Biochemist: The target is a DUF6894 family protein from an unclassified Sphingomonas.

Target sequence: MPRYHLHIYNHTGETLDQEGSEYSDIGIARAKAIAGIRSFLSAEVLEGKVDLRGYLDIADDDGTVLERIDFHDAVKIHDI

Starting minibinder: MSERERLRARLERMREEMKREVRDLLRRHGVRDVFTEYRYHEPVGSLIERAERTGDIDALRRRFEELLREIDEELSQ

Modelled complex:
């Protein structure tokens, strides 16, 4: 089963997924990544804030970035 | 290099050290989830931002040690 690494980056630096996880395909890895982004953003909302400056890279074991997900593409923000 | 620039550089080094300490603590408790690790970077960032405004490095260190104790207690339950 393919192994994917979900590396998180923002303006303060990086949080690297060193071990990675096995998923049957990148679509499942993408779903996990989006759910994870939404999870930590929702925790920020509970503290009265949300910081969308950042992105997540889905990488393979060779370190090749297969897909980049910007935080603001994982949610929709409507402002008046 | 100005005093303000030296403070910022020092605080950025401390931020990275503190992130590593949190990661090490999480791993000691068997927590390897990158999304969980990321969530603990926010309290570290808040402490660093406060120290940048105040210049109070001693307060930063004290509050970070308190944060580590709180995380350790939560994970021991």
């Amino acid at each position: 089963m393919p192994r994917y690494h979900l590396h998180i980056y923002n303006h303060t630096g990086e949080t690297l997924d060193q071990e990675g996880s096995e998923y049957s395909d990148i679509g499942i890895a993408r779903a996990k990544a989006i759910a994870g982004i939404r999870s930590f953003l929702s925790a920020e909302v509970l503290e009265g804030k949300v910081d969308l400056r950042g992105y997540l890279d889905i990488a393979d074991d060779d370190g090749t970035v297969l897909e980049r997900i910007d935080f603001h593409d994982a949610v929709k923000i409507h402002d008046i | 290099m100005s005093e303000r620039e030296r403070l910022r550089a020092r605080l950025e080094r401390m931020r990275e050290e503190m992130k590593r300490e949190v990661r090490d603590l999480l791993r000691r408790h068997g927590v390897r989830d990158v999304f969980t690790e990321y969530r603990y970077h926010e309290p570290v960032g808040s402490l660093i931002e406060r120290a940048e405004r105040t210049g109070d490095i001693d307060a930063l260190r004290r509050r970070f040690e308190e944060l580590l104790r709180e995380i350790d207690e939560e994970l021991s339950q």

Structures and outcomes alike are computed rather than measured, with each effect drawn from a comparison of predicted interfaces. What does the binder edit R39Q do?

Structural biologist: Predicted binding is about the same, so the starting design remains the reference. Both side chains rest against target F40, and glutamine adds a hydrogen bond to target S39 without evident benefit.

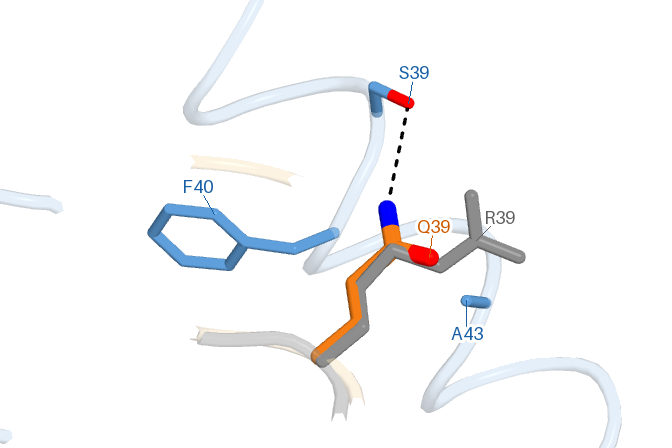
R39Q beside target S39, F40 and A43, with the old side chain gray, the new one orange and target residues blue. Throughout, dashed lines are the polar contacts of just the one model drawn; the text counts only contacts that most of the models share.

Biochemist: And R39F?

Structural biologist: That mutant is a poorer predicted binder. It adopts a different pose, with residue 39 meeting target G27, R30 and A31 instead of F40.

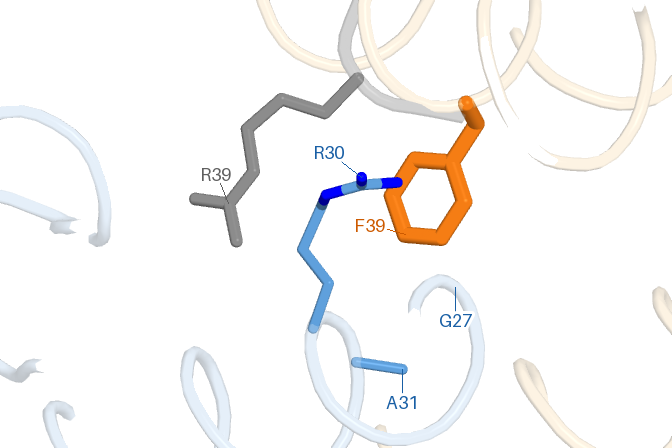
R39F near target G27, R30 and A31, with the old binder laid onto the new pose.

Biochemist: What about F35Q/Y38A?

Structural biologist: It is a far poorer predicted binder. In the binder's second helix, F35 contacts target L6, I8, G36, F40 and L56, whereas glutamine reaches only G36. Binder Y38 contacts target I8, N10, T15, F40 and F71; alanine loses F71 and N10, including a hydrogen bond to the latter. The rings probably cover a hydrophobic patch, though their separate contributions cannot be read from this pair.

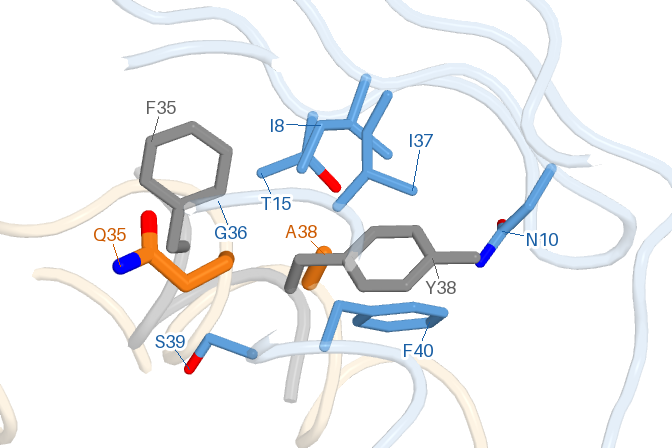
F35Q/Y38A with target I8, N10, T15, G36 and F40.

Biochemist: How does R27K/F35S fare?

Structural biologist: This is also a far poorer predicted binder. The edits replace an arginine that forms a salt bridge with target E19 and swap a large hydrophobic ring for a small polar group. No reliable pose emerges, so the new contacts are unknown.

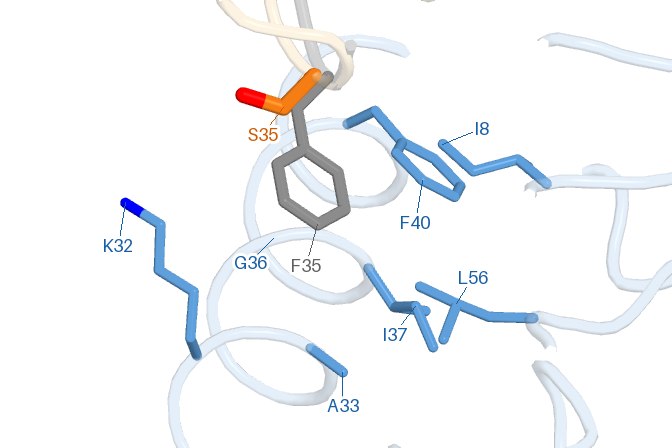
F35S laid onto the earlier design's pose, near target I8, G36, F40 and L56.

Biochemist: What happens with R39Q/E42Q?

Structural biologist: The mutant is a better predicted binder and becomes the reference. Binder Q39 stays against target F40, while residue 42 trades a salt bridge with target K49 for a hydrogen bond to target N10. Binder K19 also shifts its hydrogen bond from the backbone of target T12 to that of E14. Since R39Q alone is neutral, E42Q seems responsible, at least alongside Q39. Its uncharged amide may suit the target loop around N10.

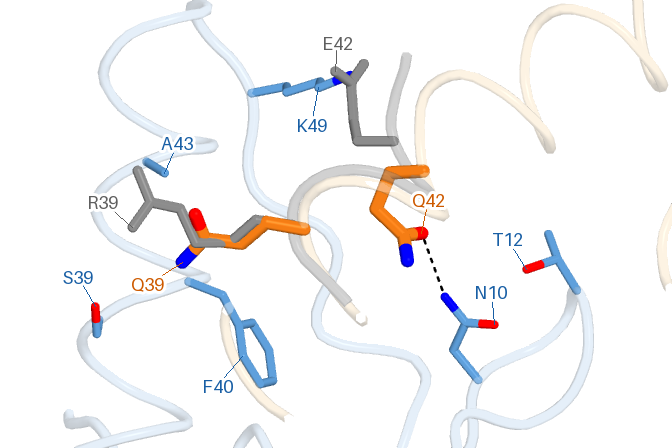
R39Q/E42Q with target N10, T12, F40 and K49.

Biochemist: And H41N on that background?

Structural biologist: It gives a better predicted binder, so the reference now carries R39Q/H41N/E42Q. Asparagine keeps the hydrogen bond to target T15 without histidine's packing there, and binder R15 gains a hydrogen bond to the backbone of target T12. A smaller polar side chain may let the binder settle more comfortably against this loop.

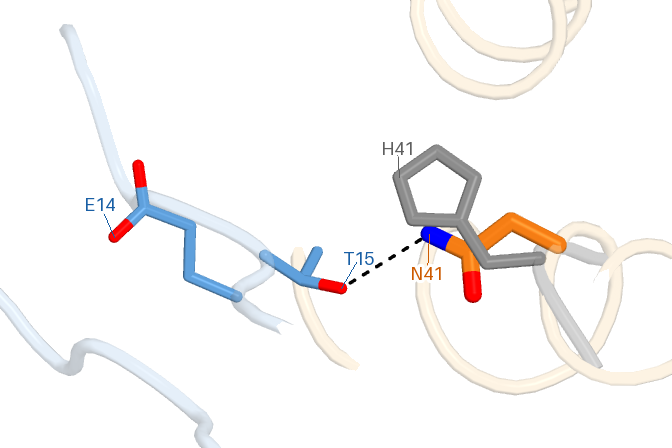
H41N beside target E14 and T15.

Biochemist: What does R53A do?

Structural biologist: Predicted binding is essentially unchanged, and the reference stays. Neither arginine nor alanine makes a lasting target contact from this site farther along the second helix.

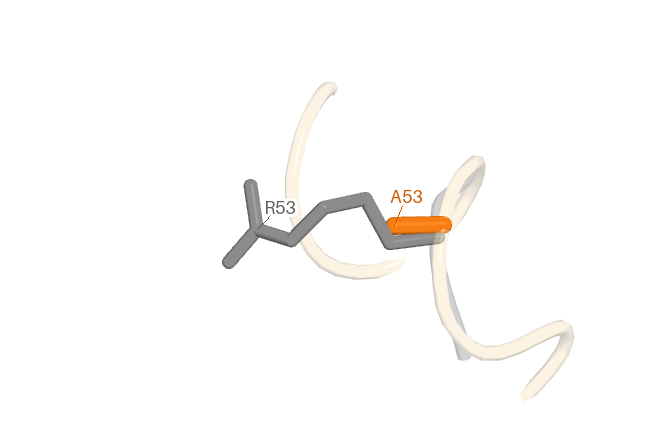
R53A, with no target residue close enough to draw.

Biochemist: How about Y38L?

Structural biologist: Leucine makes a poorer predicted binder. It retains target I8, T15 and F40, but loses F71 and the packing and hydrogen bond with N10. Binder F35 also loses target F40 while gaining A33 and I37. Hydrophobicity alone apparently cannot replace tyrosine's reach and hydroxyl group.

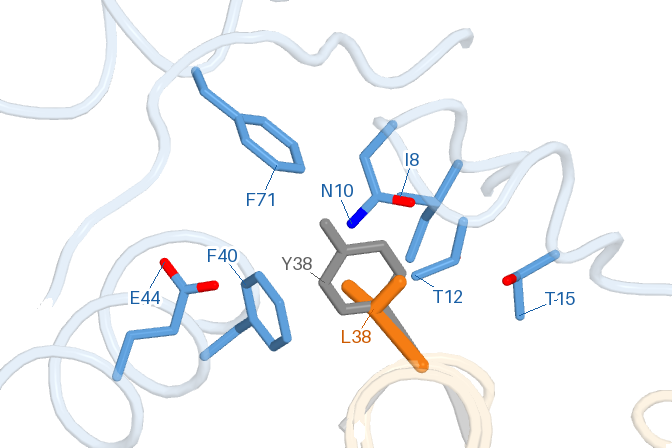
Y38L among target I8, N10, T15, F40 and F71.

Biochemist: And E37W/Y38A?

Structural biologist: That is a far poorer predicted binder. Tryptophan lies against target T15, as glutamate does, but A38 holds only target I8 and F40. Binder Q42 switches its hydrogen bond from target N10 to E44, and binder R27 loses its salt bridge. Removing tyrosine is a plausible cause, although tryptophan may contribute.

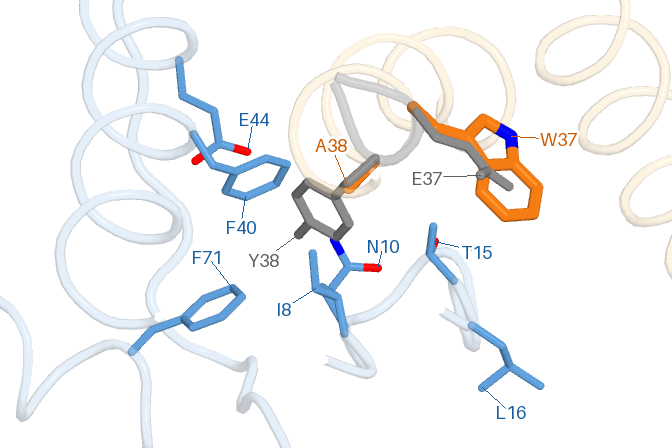
E37W/Y38A with target I8, N10, T15, F40 and E44.

Biochemist: What comes of Y38V/Q39F?

Structural biologist: A far poorer predicted binder results. Valine touches target I8, T15 and F40 but misses N10 and F71, while F39 lies against target F40 and A43. Binder Q42 again turns to target E44, so both hydrogen bonds to target N10 disappear. A neighbouring ring does not seem to substitute for one at 38.

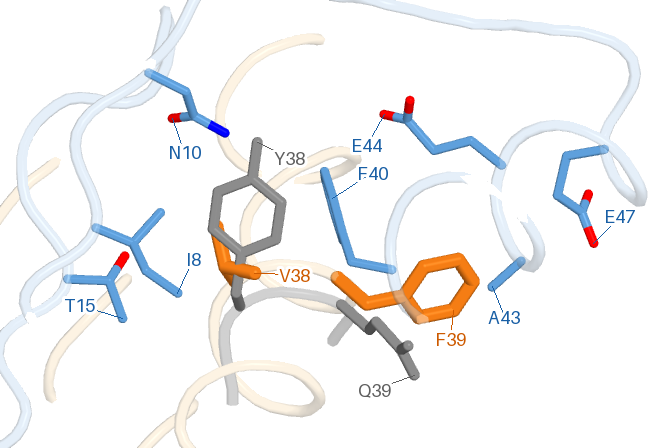
Y38V/Q39F with target I8, N10, T15, F40 and A43.

Biochemist: What about P43E/S46R?

Structural biologist: It is a comparable predicted binder and is not carried forward. Neither original residue consistently touches the target. R46 forms a salt bridge with target E47 but approaches positive target K49, while E43 sits near negative target E47. Attraction and repulsion may cancel.

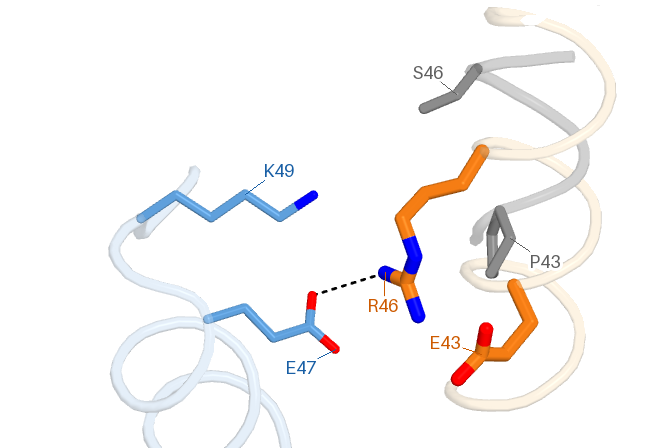
P43E/S46R near target E47 and K49.

Biochemist: And S46R/E73R?

Structural biologist: Predicted binding stays level, so the reference stands. Here R46 approaches target K49 without forming a salt bridge to E47. Position 73, in the binder's third helix, has no persistent target contact with either charge.

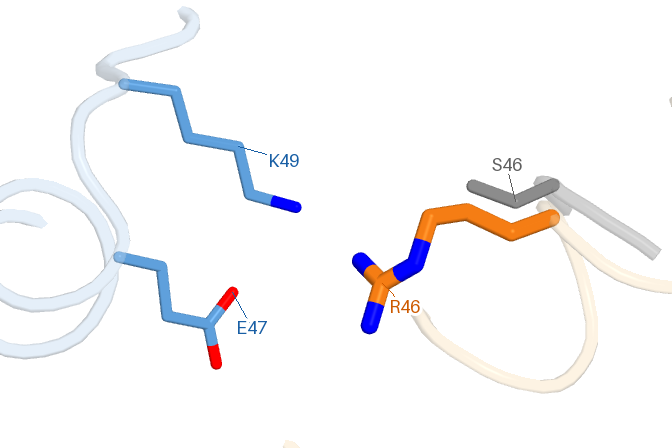
S46R near target E47 and K49.

Biochemist: How does K19R/E49D compare?

Structural biologist: It is a poorer predicted binder. In the first helix, R19 keeps lysine's hydrogen bond to the backbone of target E14, adds bonds to target T12 and touches G13. However, binder R15 stops packing against T12, and D49 loses glutamate's faint contact with target H11. Extra hydrogen bonds need not improve a design, and which edit hurts is unresolved.

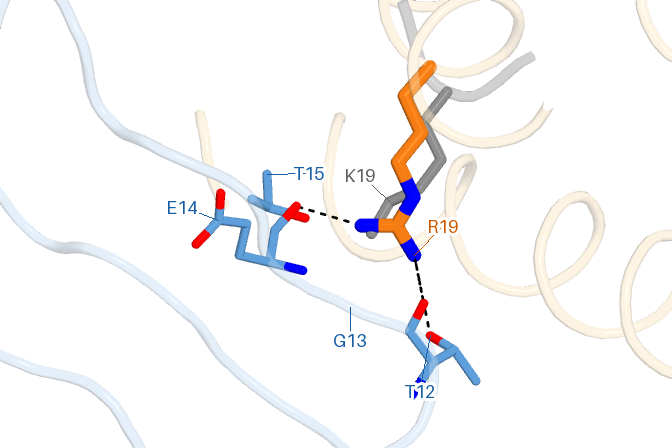
K19R beside target T12, G13, E14 and T15.

Biochemist: What does R23L/E37A do?

Structural biologist: The pair yields a far poorer predicted binder. Residue 23 loses a glancing contact with target Q18, and alanine only grazes target T15, where E37 packs. These modest changes do not explain so large a drop.

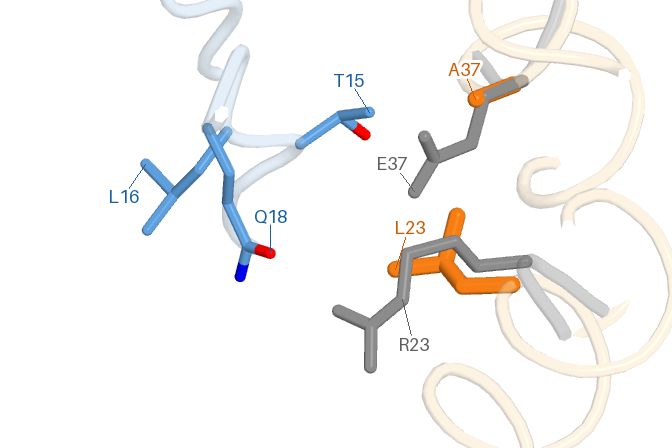
R23L/E37A with target T15, L16 and Q18.

Biochemist: And R27N?

Structural biologist: This mutant is a poorer predicted binder. Arginine reaches from the first helix to pair with target E19, whereas the short, neutral asparagine finds no steady partner. That suggests the salt bridge matters, and new packing between binder R23 and target Q18 does not make up for it.

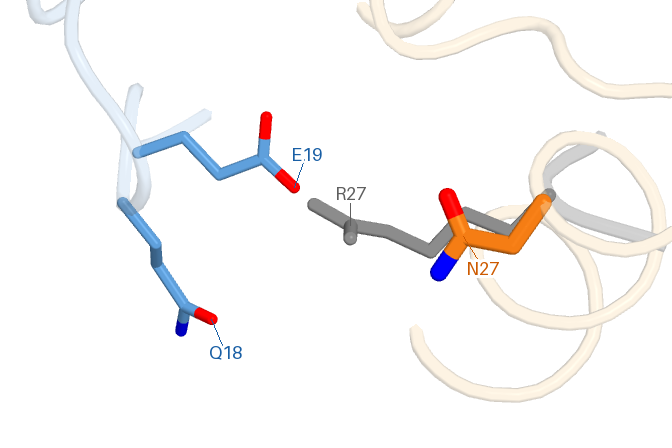
R27N near target Q18 and E19.

Biochemist: What happens with R32K/F35W?

Structural biologist: It is a far poorer predicted binder. In the binder's loop, K32 touches target E19 but lacks arginine's salt bridge. W35 gains target I37 and F71 while losing L6, and binder Q39 comes off target F40. The bulkier ring may fit badly, but its effect cannot be separated from the lost salt bridge.

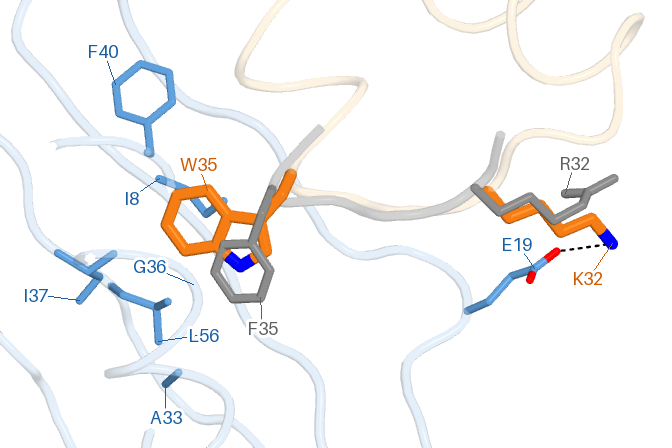
R32K/F35W with target I8, E19, G36, I37, F40 and L56.

Biochemist: How about K19R/F35M?

Structural biologist: The result is a poorer predicted binder. R19 again adds hydrogen bonds to target T12. Methionine keeps target I8, G36 and F40 but misses L6 and L56 on the target's strands. A flexible chain may fill this patch less well than a ring, though K19R could share the cost.

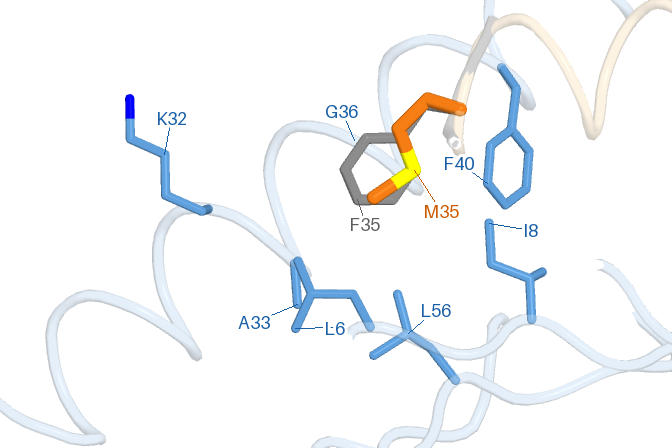
F35M among target L6, I8, G36, F40 and L56.

Biochemist: What does E49R do?

Structural biologist: Reversing that charge makes a poorer predicted binder. Glutamate only brushes target H11, and arginine brushes H11 and T12, so the contacts offer no clear explanation.

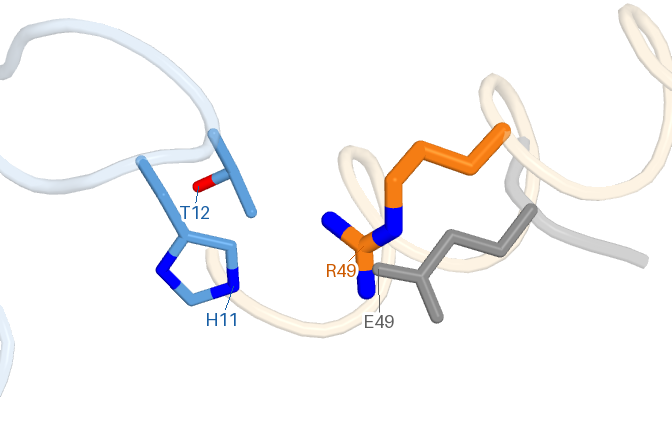
E49R near target H11 and T12.

Biochemist: And F35K?

Structural biologist: It is a far poorer predicted binder, with no dependable pose. Phenylalanine sits among target L6, I8, G36, F40 and L56, a nonpolar setting where burying lysine's charge would probably be costly.

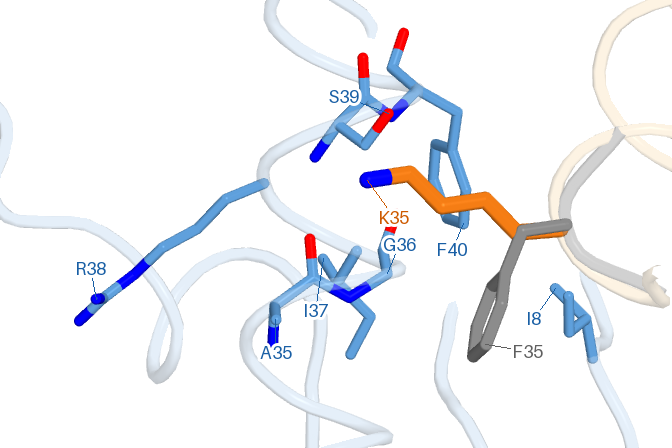
F35K laid onto the earlier design's pose, near target I8, G36, I37 and F40.

Biochemist: Which design comes out best overall?

Structural biologist: The reference carrying R39Q/H41N/E42Q. It is a far better predicted binder than the starting design, and its interface is modelled with confidence.

Final sequence: MSERERLRARLERMREEMKREVRDLLRRHGVRDVFTEYQYNQPVGSLIERAERTGDIDALRRRFEELLREIDEELSQ

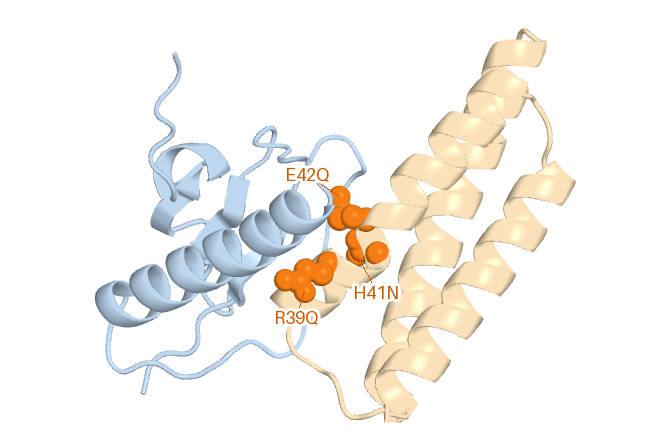
The final complex, with the target pale blue, the binder pale orange and side chains that differ from the start as orange spheres.

Biochemist: So what does this target want from a binder?

Structural biologist: The predictions favor two aromatic anchors on the binder's second helix. Phenylalanine at 35 spans the target's strand residues L6, I8 and L56 and its helix residues G36 and F40. Tyrosine at 38 extends that cover to target F71 and hydrogen-bonds to N10. Beside them, binder V34 and E37 lie against target T15.

Around this core, neutral amides are favored: N41 bonding to target T15 and Q42 to target N10, with glutamine or arginine at 39 against target F40. The best design also keeps basic side chains, with R15 and K19 bonding to the backbone of the target loop, and R27 and R32 pairing with target E19.

The predictions disfavor lysine at 35, leucine at 38, asparagine at 27, phenylalanine at 39 and arginine at 49. Every paired edit that replaces either anchor also fares worse, as do R23L/E37A and K19R/E49D, while the charge changes tried at binder positions 43, 46, 53 and 73 bring no predicted gain.